Client: A histidine on one of the target's strands meets two phenylalanines of my 82-residue minibinder. The target is a PPOX class F420-dependent oxidoreductase from Actinomycetota.

Target sequence: MTPHRVRFATARVATLATVDGSGAPHAVPVAFAVDGDTVWSAVDAKPKRRTALRRLDNIRAEPRVSLLAQHWDEDWSALWWVRVDGLAVVTDEPSAVDRAVALLKAKYEQYRTVDVHGPVIQVAVHAWRGWSAA

Starting binder: NDEDDTDVFSESVFRAILDVAISAARAALRDGSPQARRQFERLLRFFRRQARRHLPGDPELRRALAAYRRRLARLVRRLRAQ

In silico complex, binder last:
Amino acid sequence: MTPHRVRFATARVATLATVDGSGAPHAVPVAFAVDGDTVWSAVDAKPKRRTALRRLDNIRAEPRVSLLAQHWDEDWSALWWVRVDGLAVVTDEPSAVDRAVALLKAKYEQYRTVDVHGPVIQVAVHAWRGWSAA
Amino acid sequence: NDEDDTDVFSESVFRAILDVAISAARAALRDGSPQARRQFERLLRFFRRQARRHLPGDPELRRALAAYRRRLARLVRRLRAQ
């Protein structure tokens, strides 16, 4: 396993990049969990209107996505970034939601006390890209 | 250090792609909307393109993916029967 995969998997936040049906870009921070070459993200740790979230509509129209994790440091020898490119689906299937929630609860204490009602974003990663200063 | 992992389509990557395609197929069967079917078709097309490129020369990988591919094939048949 390369350092890039470990850096990405342990990162606490990534930027999720999506596009709408016209090709307009959209980027938002997300919590996520890695399981092999699959990345899971829940839309919300608390119930709210799911259909108002632009990233879900974008994924439904265009499944190609990227996620970027990075580290900034004033010691520039410690800089790095990792980007994954993948194919996403938005799903509220109970088994997929349960899997995503289990992985998120294992990674984030904040998810252990909330009830996630879906949907979830499931990403198949087909490219791992990265750079580090050292 | 601009080192990237290459686009190696390993068993793990193909399993992830097939899992996403299966999730999309199940959503399309339940939802029935044109959007859900288009999403599934895009994912299926991507899988088929990569399978054509990488599976003919790798019988071990083909065997490892066989159960997943059969599951996907059954879902495709169900969607076409609708």

Consultant: That is target H126, part of a site that the binder covers with two helices and an N-terminal loop. Every structure and binding outcome here is computed, with nothing measured.

Client: Binder E3, in the loop, grazes target H4 and G130, while Q39, in helix 2, brushes the target around R60 and V89. Is E3D with Q39S better, worse or the same for binding?

Consultant: Worse, by prediction, so the start remains the running best. S39 rests against target R60 and hydrogen-bonds to its backbone, but binder F9 leaves target H126. Either swap could be responsible.

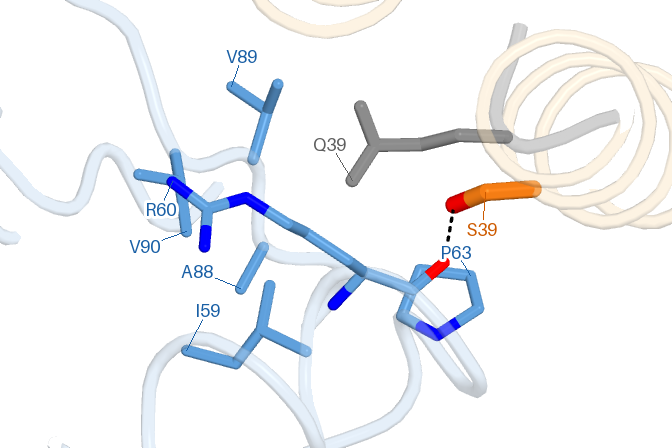
Q39S near target R60 and V89, with the old side chain gray, the new one orange and target residues blue. In every panel, a dashed line is a polar contact in that particular model; the discussion ignores those that don't recur across predictions.

Client: In helix 1, binder R30 lies against target E93. Would R30V with Q39R make a stronger or weaker candidate?

Consultant: Much weaker, the prediction suggests. V30 has no lasting contact, and R39 hydrogen-bonds to the backbone of target R60 and A61. The binder shifts, losing contacts with target D37 and H126, which may explain the drop.

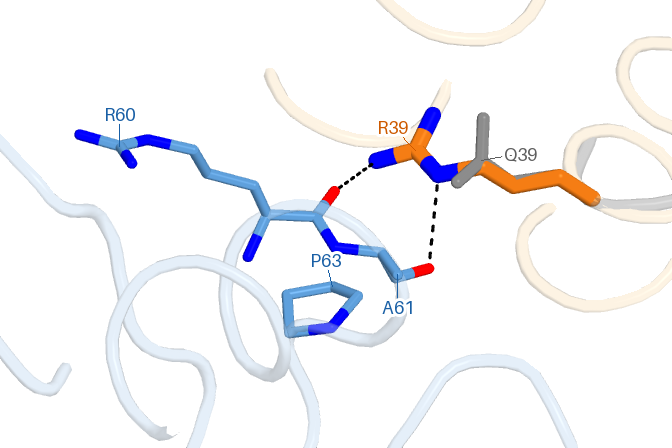
Q39R near target R60, A61 and P63, with the old binder laid onto the new pose.

Client: Binder D19, in helix 1, just reaches target Q122. What does D19Q do to affinity?

Consultant: It leaves predicted affinity about unchanged. Q19 only skims target T38 and Q122, so the charge here probably matters little.

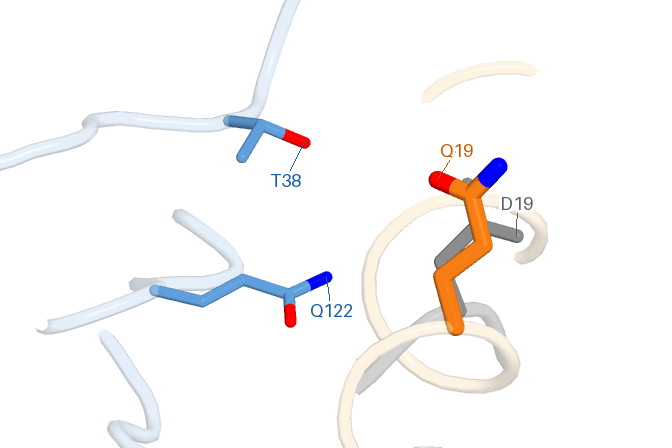
D19Q beside target T38 and Q122.

Client: Binder V20, also in helix 1, nestles against target V89, Q122 and A124. Is V20Q better, worse or the same?

Consultant: Far worse in the predictions, which cannot place this mutant reliably. A longer, polar side chain probably fits poorly on this largely nonpolar patch.

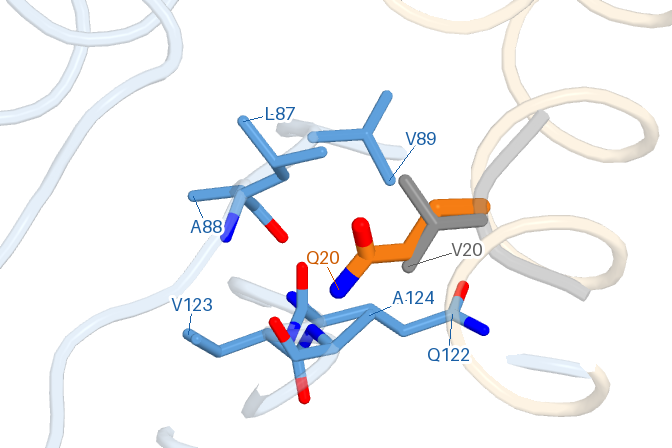
V20Q laid onto the earlier design's pose, near target V89, Q122 and A124.

Client: In helix 2, binder F46 rests on target L87 and H126. Would F46Y, with Q39E at that lightly engaged glutamine, be stronger or weaker?

Consultant: Much weaker, as modelled. E39 leans on target R60, while Y46 keeps target L87 but loses H126. That loss may matter, though the swaps cannot be separated.

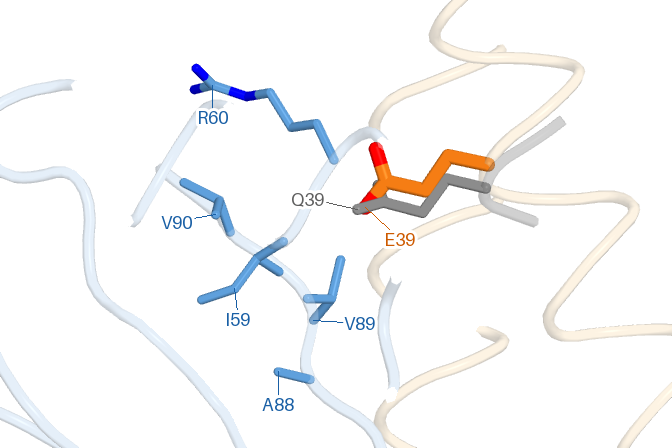
Q39E near target I59, R60 and V89.

Client: Returning to the glancing contacts of binder E3 and Q39, what does E3Y with Q39W do to affinity?

Consultant: It sharply lowers predicted affinity, and no dependable binding arrangement emerges. The added bulk may be hard to accommodate, but there are no reliable contacts to show where.

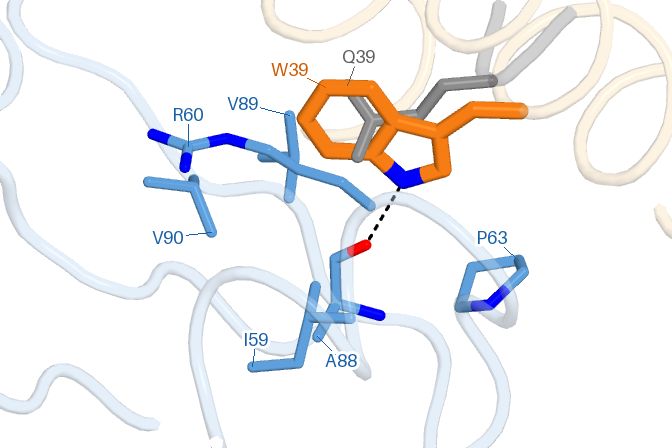
Q39W near target R60, P63 and V89.

Client: Binder L43, in helix 2, touches target P63 and L87. How does L43I compare with the running best?

Consultant: It is predicted to be far better, and becomes the running best. I43 keeps both contacts and adds target V89. Binder I17, V20 and Q39 also settle against target A124, L87 and R60, respectively. Isoleucine branches closer to the backbone than leucine, which may seat both helices more snugly.

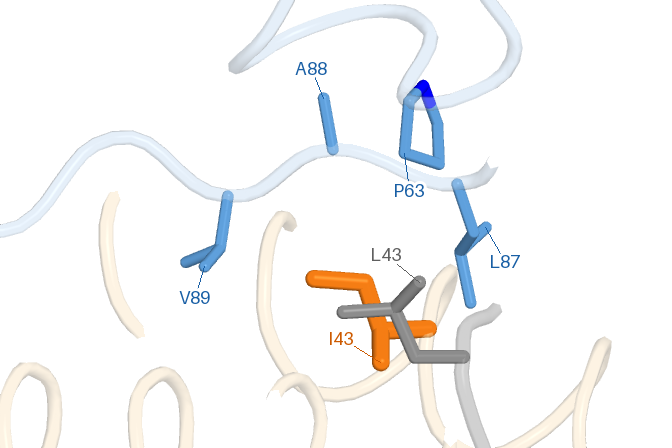
L43I among target P63, L87 and V89.

Client: Binder A27, in helix 1, has no consistent target contact. Would A27R be stronger or weaker?

Consultant: Neither; it is predicted to be equivalent and is not kept. R27 lies against target R60, bringing like charges together. Binder R42 gains a salt bridge to target E62, but the packing just gained by binder I17, V20 and Q39 disappears. Gains and losses may cancel.

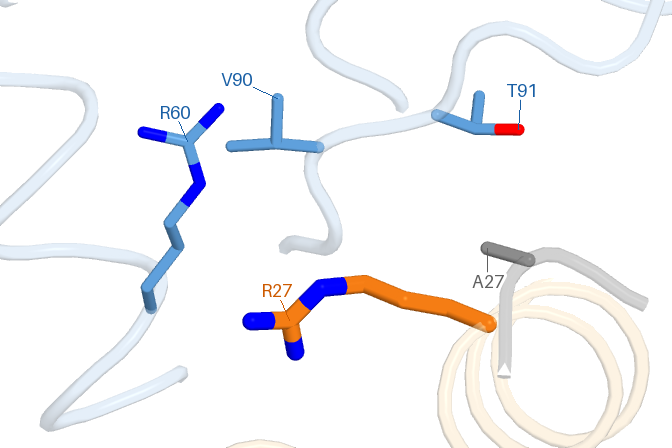
A27R near target R60, V90 and T91.

Client: Binder D5, in the loop, has a backbone hydrogen bond and a salt bridge to target R129. Binder V13, in helix 1, touches target D37 and H126. What does D5P with V13T do to affinity?

Consultant: It raises predicted affinity, and both swaps join L43I in the running best. P5 makes no lasting contact, while T13 keeps target H126 and gains a backbone hydrogen bond to D37. Binder Q39 bonds to the backbone of target I59, though some packing on target L87 and A124 goes. Proline may restrain the loop, or threonine may suit its polar neighbors; neither earns the credit alone.

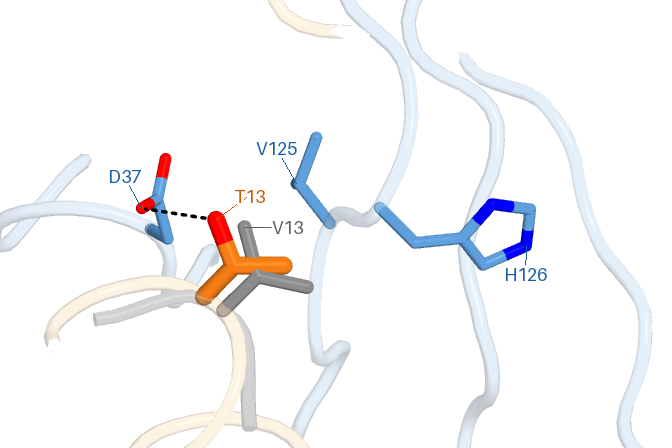
V13T beside target D37, V125 and H126.

Client: Binder T6, in the loop, skims target H126 and A127. Is T6G better, worse or the same?

Consultant: About the same, by prediction. G6 grazes target R129, and binder N1 and E3 gain contacts as D4 loses one. The loop seems able to rearrange without net benefit.

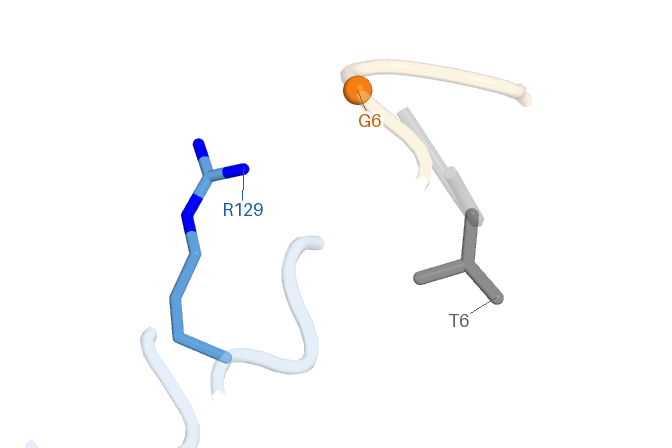
T6G near target R129, with the old binder laid onto the new pose.

Client: Binder A16, in helix 1, sits against target D37 and A124. Would A16S be a stronger or weaker candidate?

Consultant: Neither, as modelled, so alanine stays. Serine keeps those contacts and hydrogen-bonds to target T38 and the backbone of D37. The new bonds may only repay the cost of taking its hydroxyl out of water.

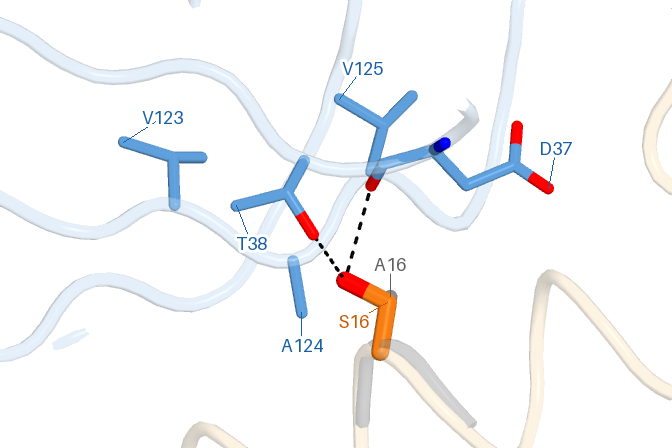
A16S beside target D37, T38 and A124.

Client: Binder I17, in helix 1, now only brushes target A124 and H126, while binder Q35, in helix 2, rests on target R60. What does I17V with Q35E do to affinity?

Consultant: It lowers expected affinity. V17 settles onto target A124, but E35 loses target R60 despite their opposite charges, and binder Q39 loses its bond to target I59. Disturbing that region may be the cost, though neither swap is isolated.

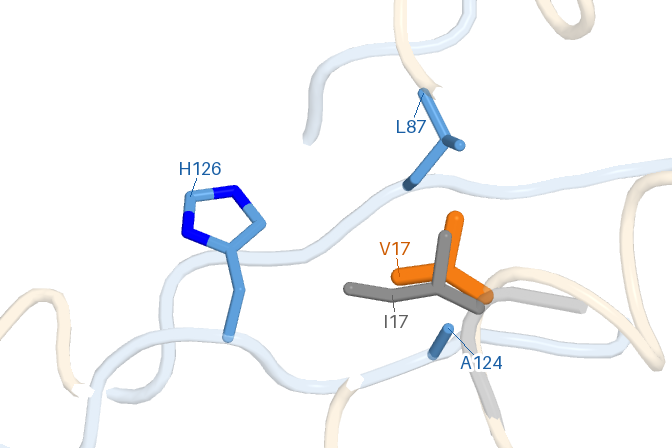
I17V near target L87, A124 and H126.

Client: Is Q35W alone, at that same contact with target R60, better, worse or the same?

Consultant: Far worse, by prediction. W35 still touches target R60, but binder Q39 trades its bond to target I59 for one to V90, and binder T13 loses its bond to target D37. The large ring may unsettle the wider interface.

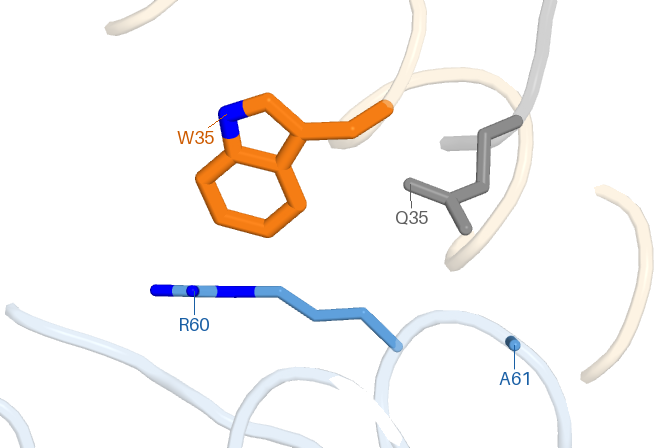
Q35W beside target R60 and A61.

Client: In helix 1, binder S12 hydrogen-bonds to target D37, and binder V20 covers target V89, Q122 and A124. Would S12D with V20N be stronger or weaker?

Consultant: Much weaker, the prediction suggests. D12 hardly reaches target D37, plausibly through charge repulsion. N20 bonds to the backbone of target L87 and Q122 but no longer packs against V89. Both swaps may hurt, and the result fits V20Q in suggesting that position 20 needs a nonpolar side chain.

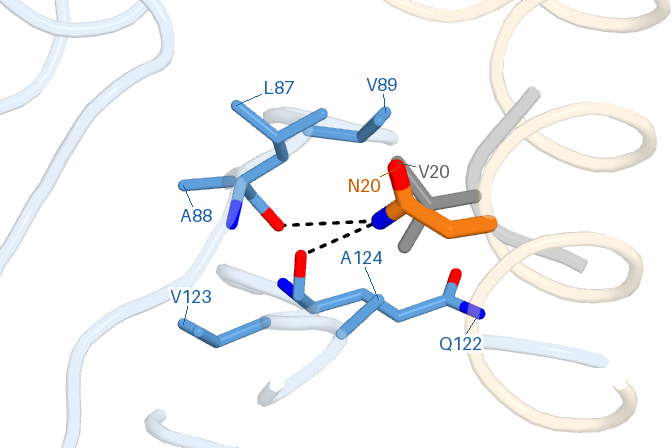
V20N among target L87, V89, Q122 and A124.

Client: Binder T13 has its backbone bond to target D37 and its contact with H126. What does T13Y do to affinity?

Consultant: It greatly lowers predicted affinity. Y13 keeps both interactions, but binder F9 comes off target H126, and binder D4 off target H4. Tyrosine may crowd a space that valine and threonine fit.

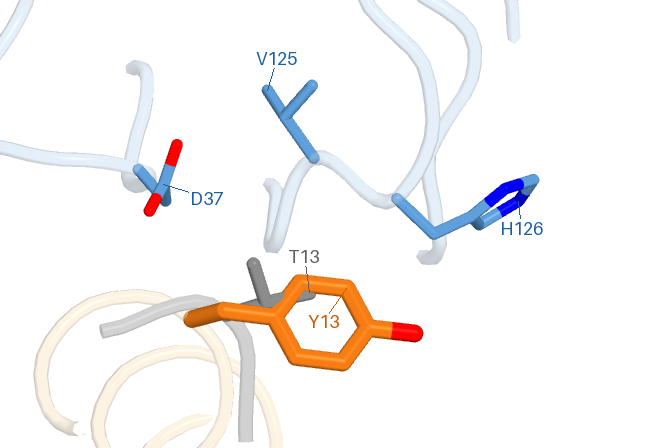
T13Y beside target D37, V125 and H126.

Client: Binder D19 grazes target Q122, and binder R30 now forms salt bridges with target D92 and E93. Is D19N with R30V better, worse or the same?

Consultant: The same, near enough, in the predictions. N19 still grazes target Q122. The salt bridges vanish, while binder A24 and Q39 gain contacts with target V89 and A88, respectively. The bridges seem dispensable, which casts suspicion on Q39R in the earlier R30V mutant, although the background differed.

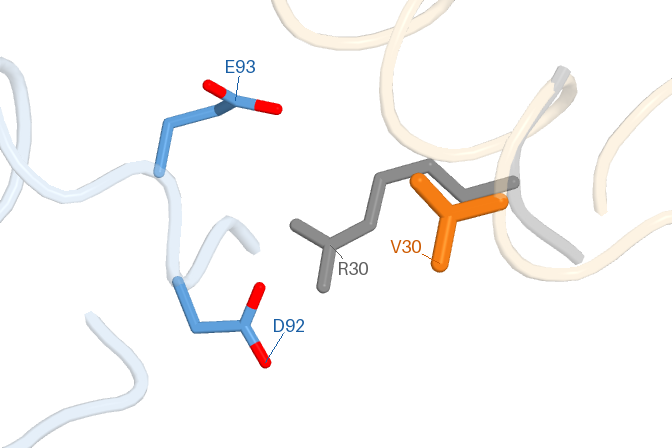
R30V near target D92 and E93.

Client: Binder D2, in the loop, lightly touches target G130 and W131. Would D2S be stronger or weaker?

Consultant: Neither; the mutant is modelled as equivalent. S2 forms a backbone-to-backbone hydrogen bond with target S132, perhaps worth little so near a flexible chain end.

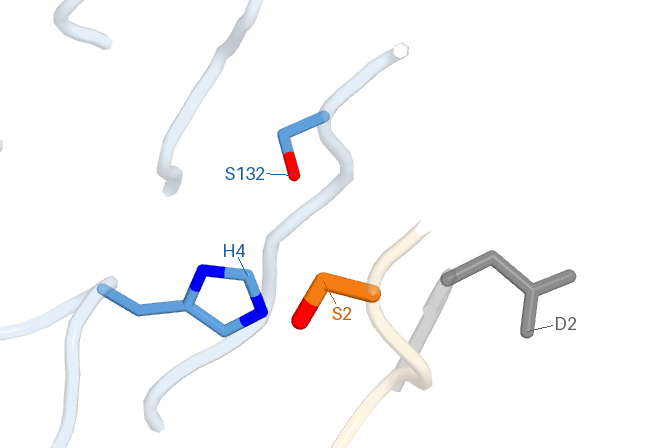
D2S near target H4 and S132, with the old binder laid onto the new pose.

Client: Binder A16 meets target D37 and A124, and binder F46 spans target L87 and H126. What does A16S with F46V do to affinity?

Consultant: It lowers computed affinity steeply. S16 bonds as it did before, while V46 reaches target L87 but not H126. Since A16S alone is neutral, F46V is the likely cause. Tyrosine here also loses target H126, suggesting that phenylalanine has the shape to span both residues.

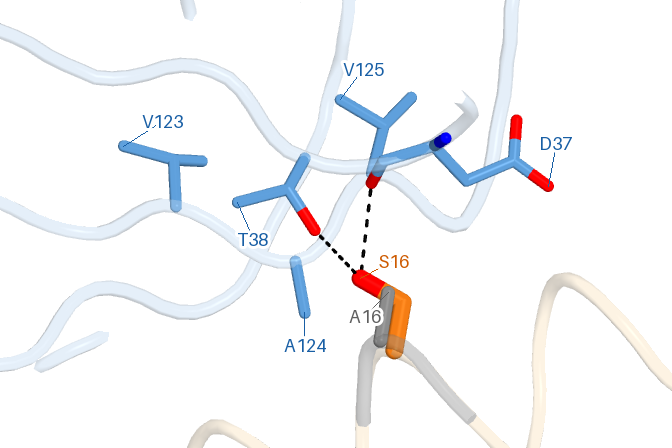
A16S near target D37, T38 and A124.

Client: Binder E3 skims target H4 and G130, and binder L44, in helix 2, has no regular target contact. Is E3D with L44Y better, worse or the same?

Consultant: About the same, by prediction, so neither is kept. D3 forms a salt bridge with target R129, binder D4 leaves target H4, and Y44 stays off the interface. This tolerance hints that Q39S was the costly partner of E3D earlier, though on a different background.

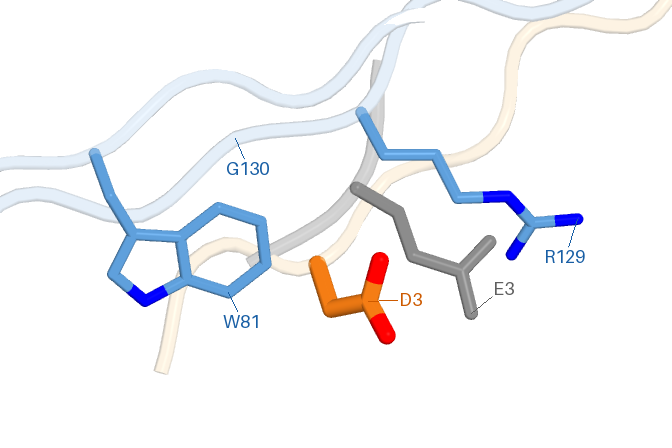
E3D near target W81, R129 and G130.

Client: Which design comes out best overall?

Consultant: The one carrying D5P, V13T and L43I. It is predicted to bind far better than the start, with a confidently modelled interface.

Final binder: NDEDPTDVFSESTFRAILDVAISAARAALRDGSPQARRQFERILRFFRRQARRHLPGDPELRRALAAYRRRLARLVRRLRAQ

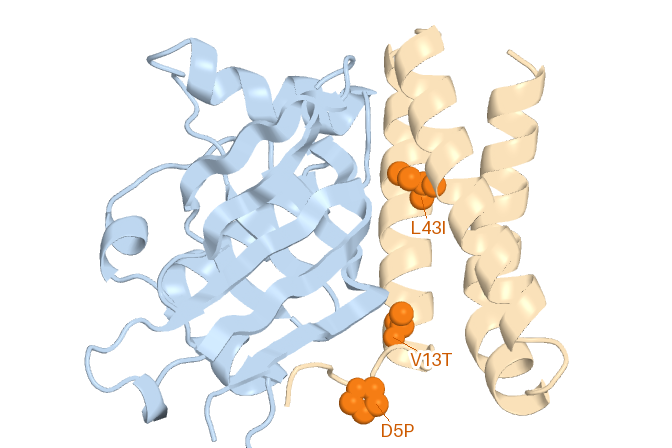
The final complex, with the target pale blue, the binder pale orange and side chains that differ from the start as orange spheres.

Client: What does this target want from a binder?

Consultant: The predictions favor closely fitted nonpolar side chains at the center: binder V20 against target V89, Q122 and A124, binder I43 against target P63, and binder F46 across target L87 and H126. Near target D37 they favor small residues, with serine at binder position 12, threonine at 13, and alanine or serine at 16, leaving room for binder F9 on target H126. Around target R60, they favor glutamine at binder positions 35 and 39. Every mutant changing either fares worse, although 39 never changes alone.

Extra hydrogen bonds or salt bridges at the edges bring little predicted gain. The things to avoid are polar amides at binder position 20, large rings at 13 or 35, replacements at 46 that give up target H126, and probably an acid facing target D37.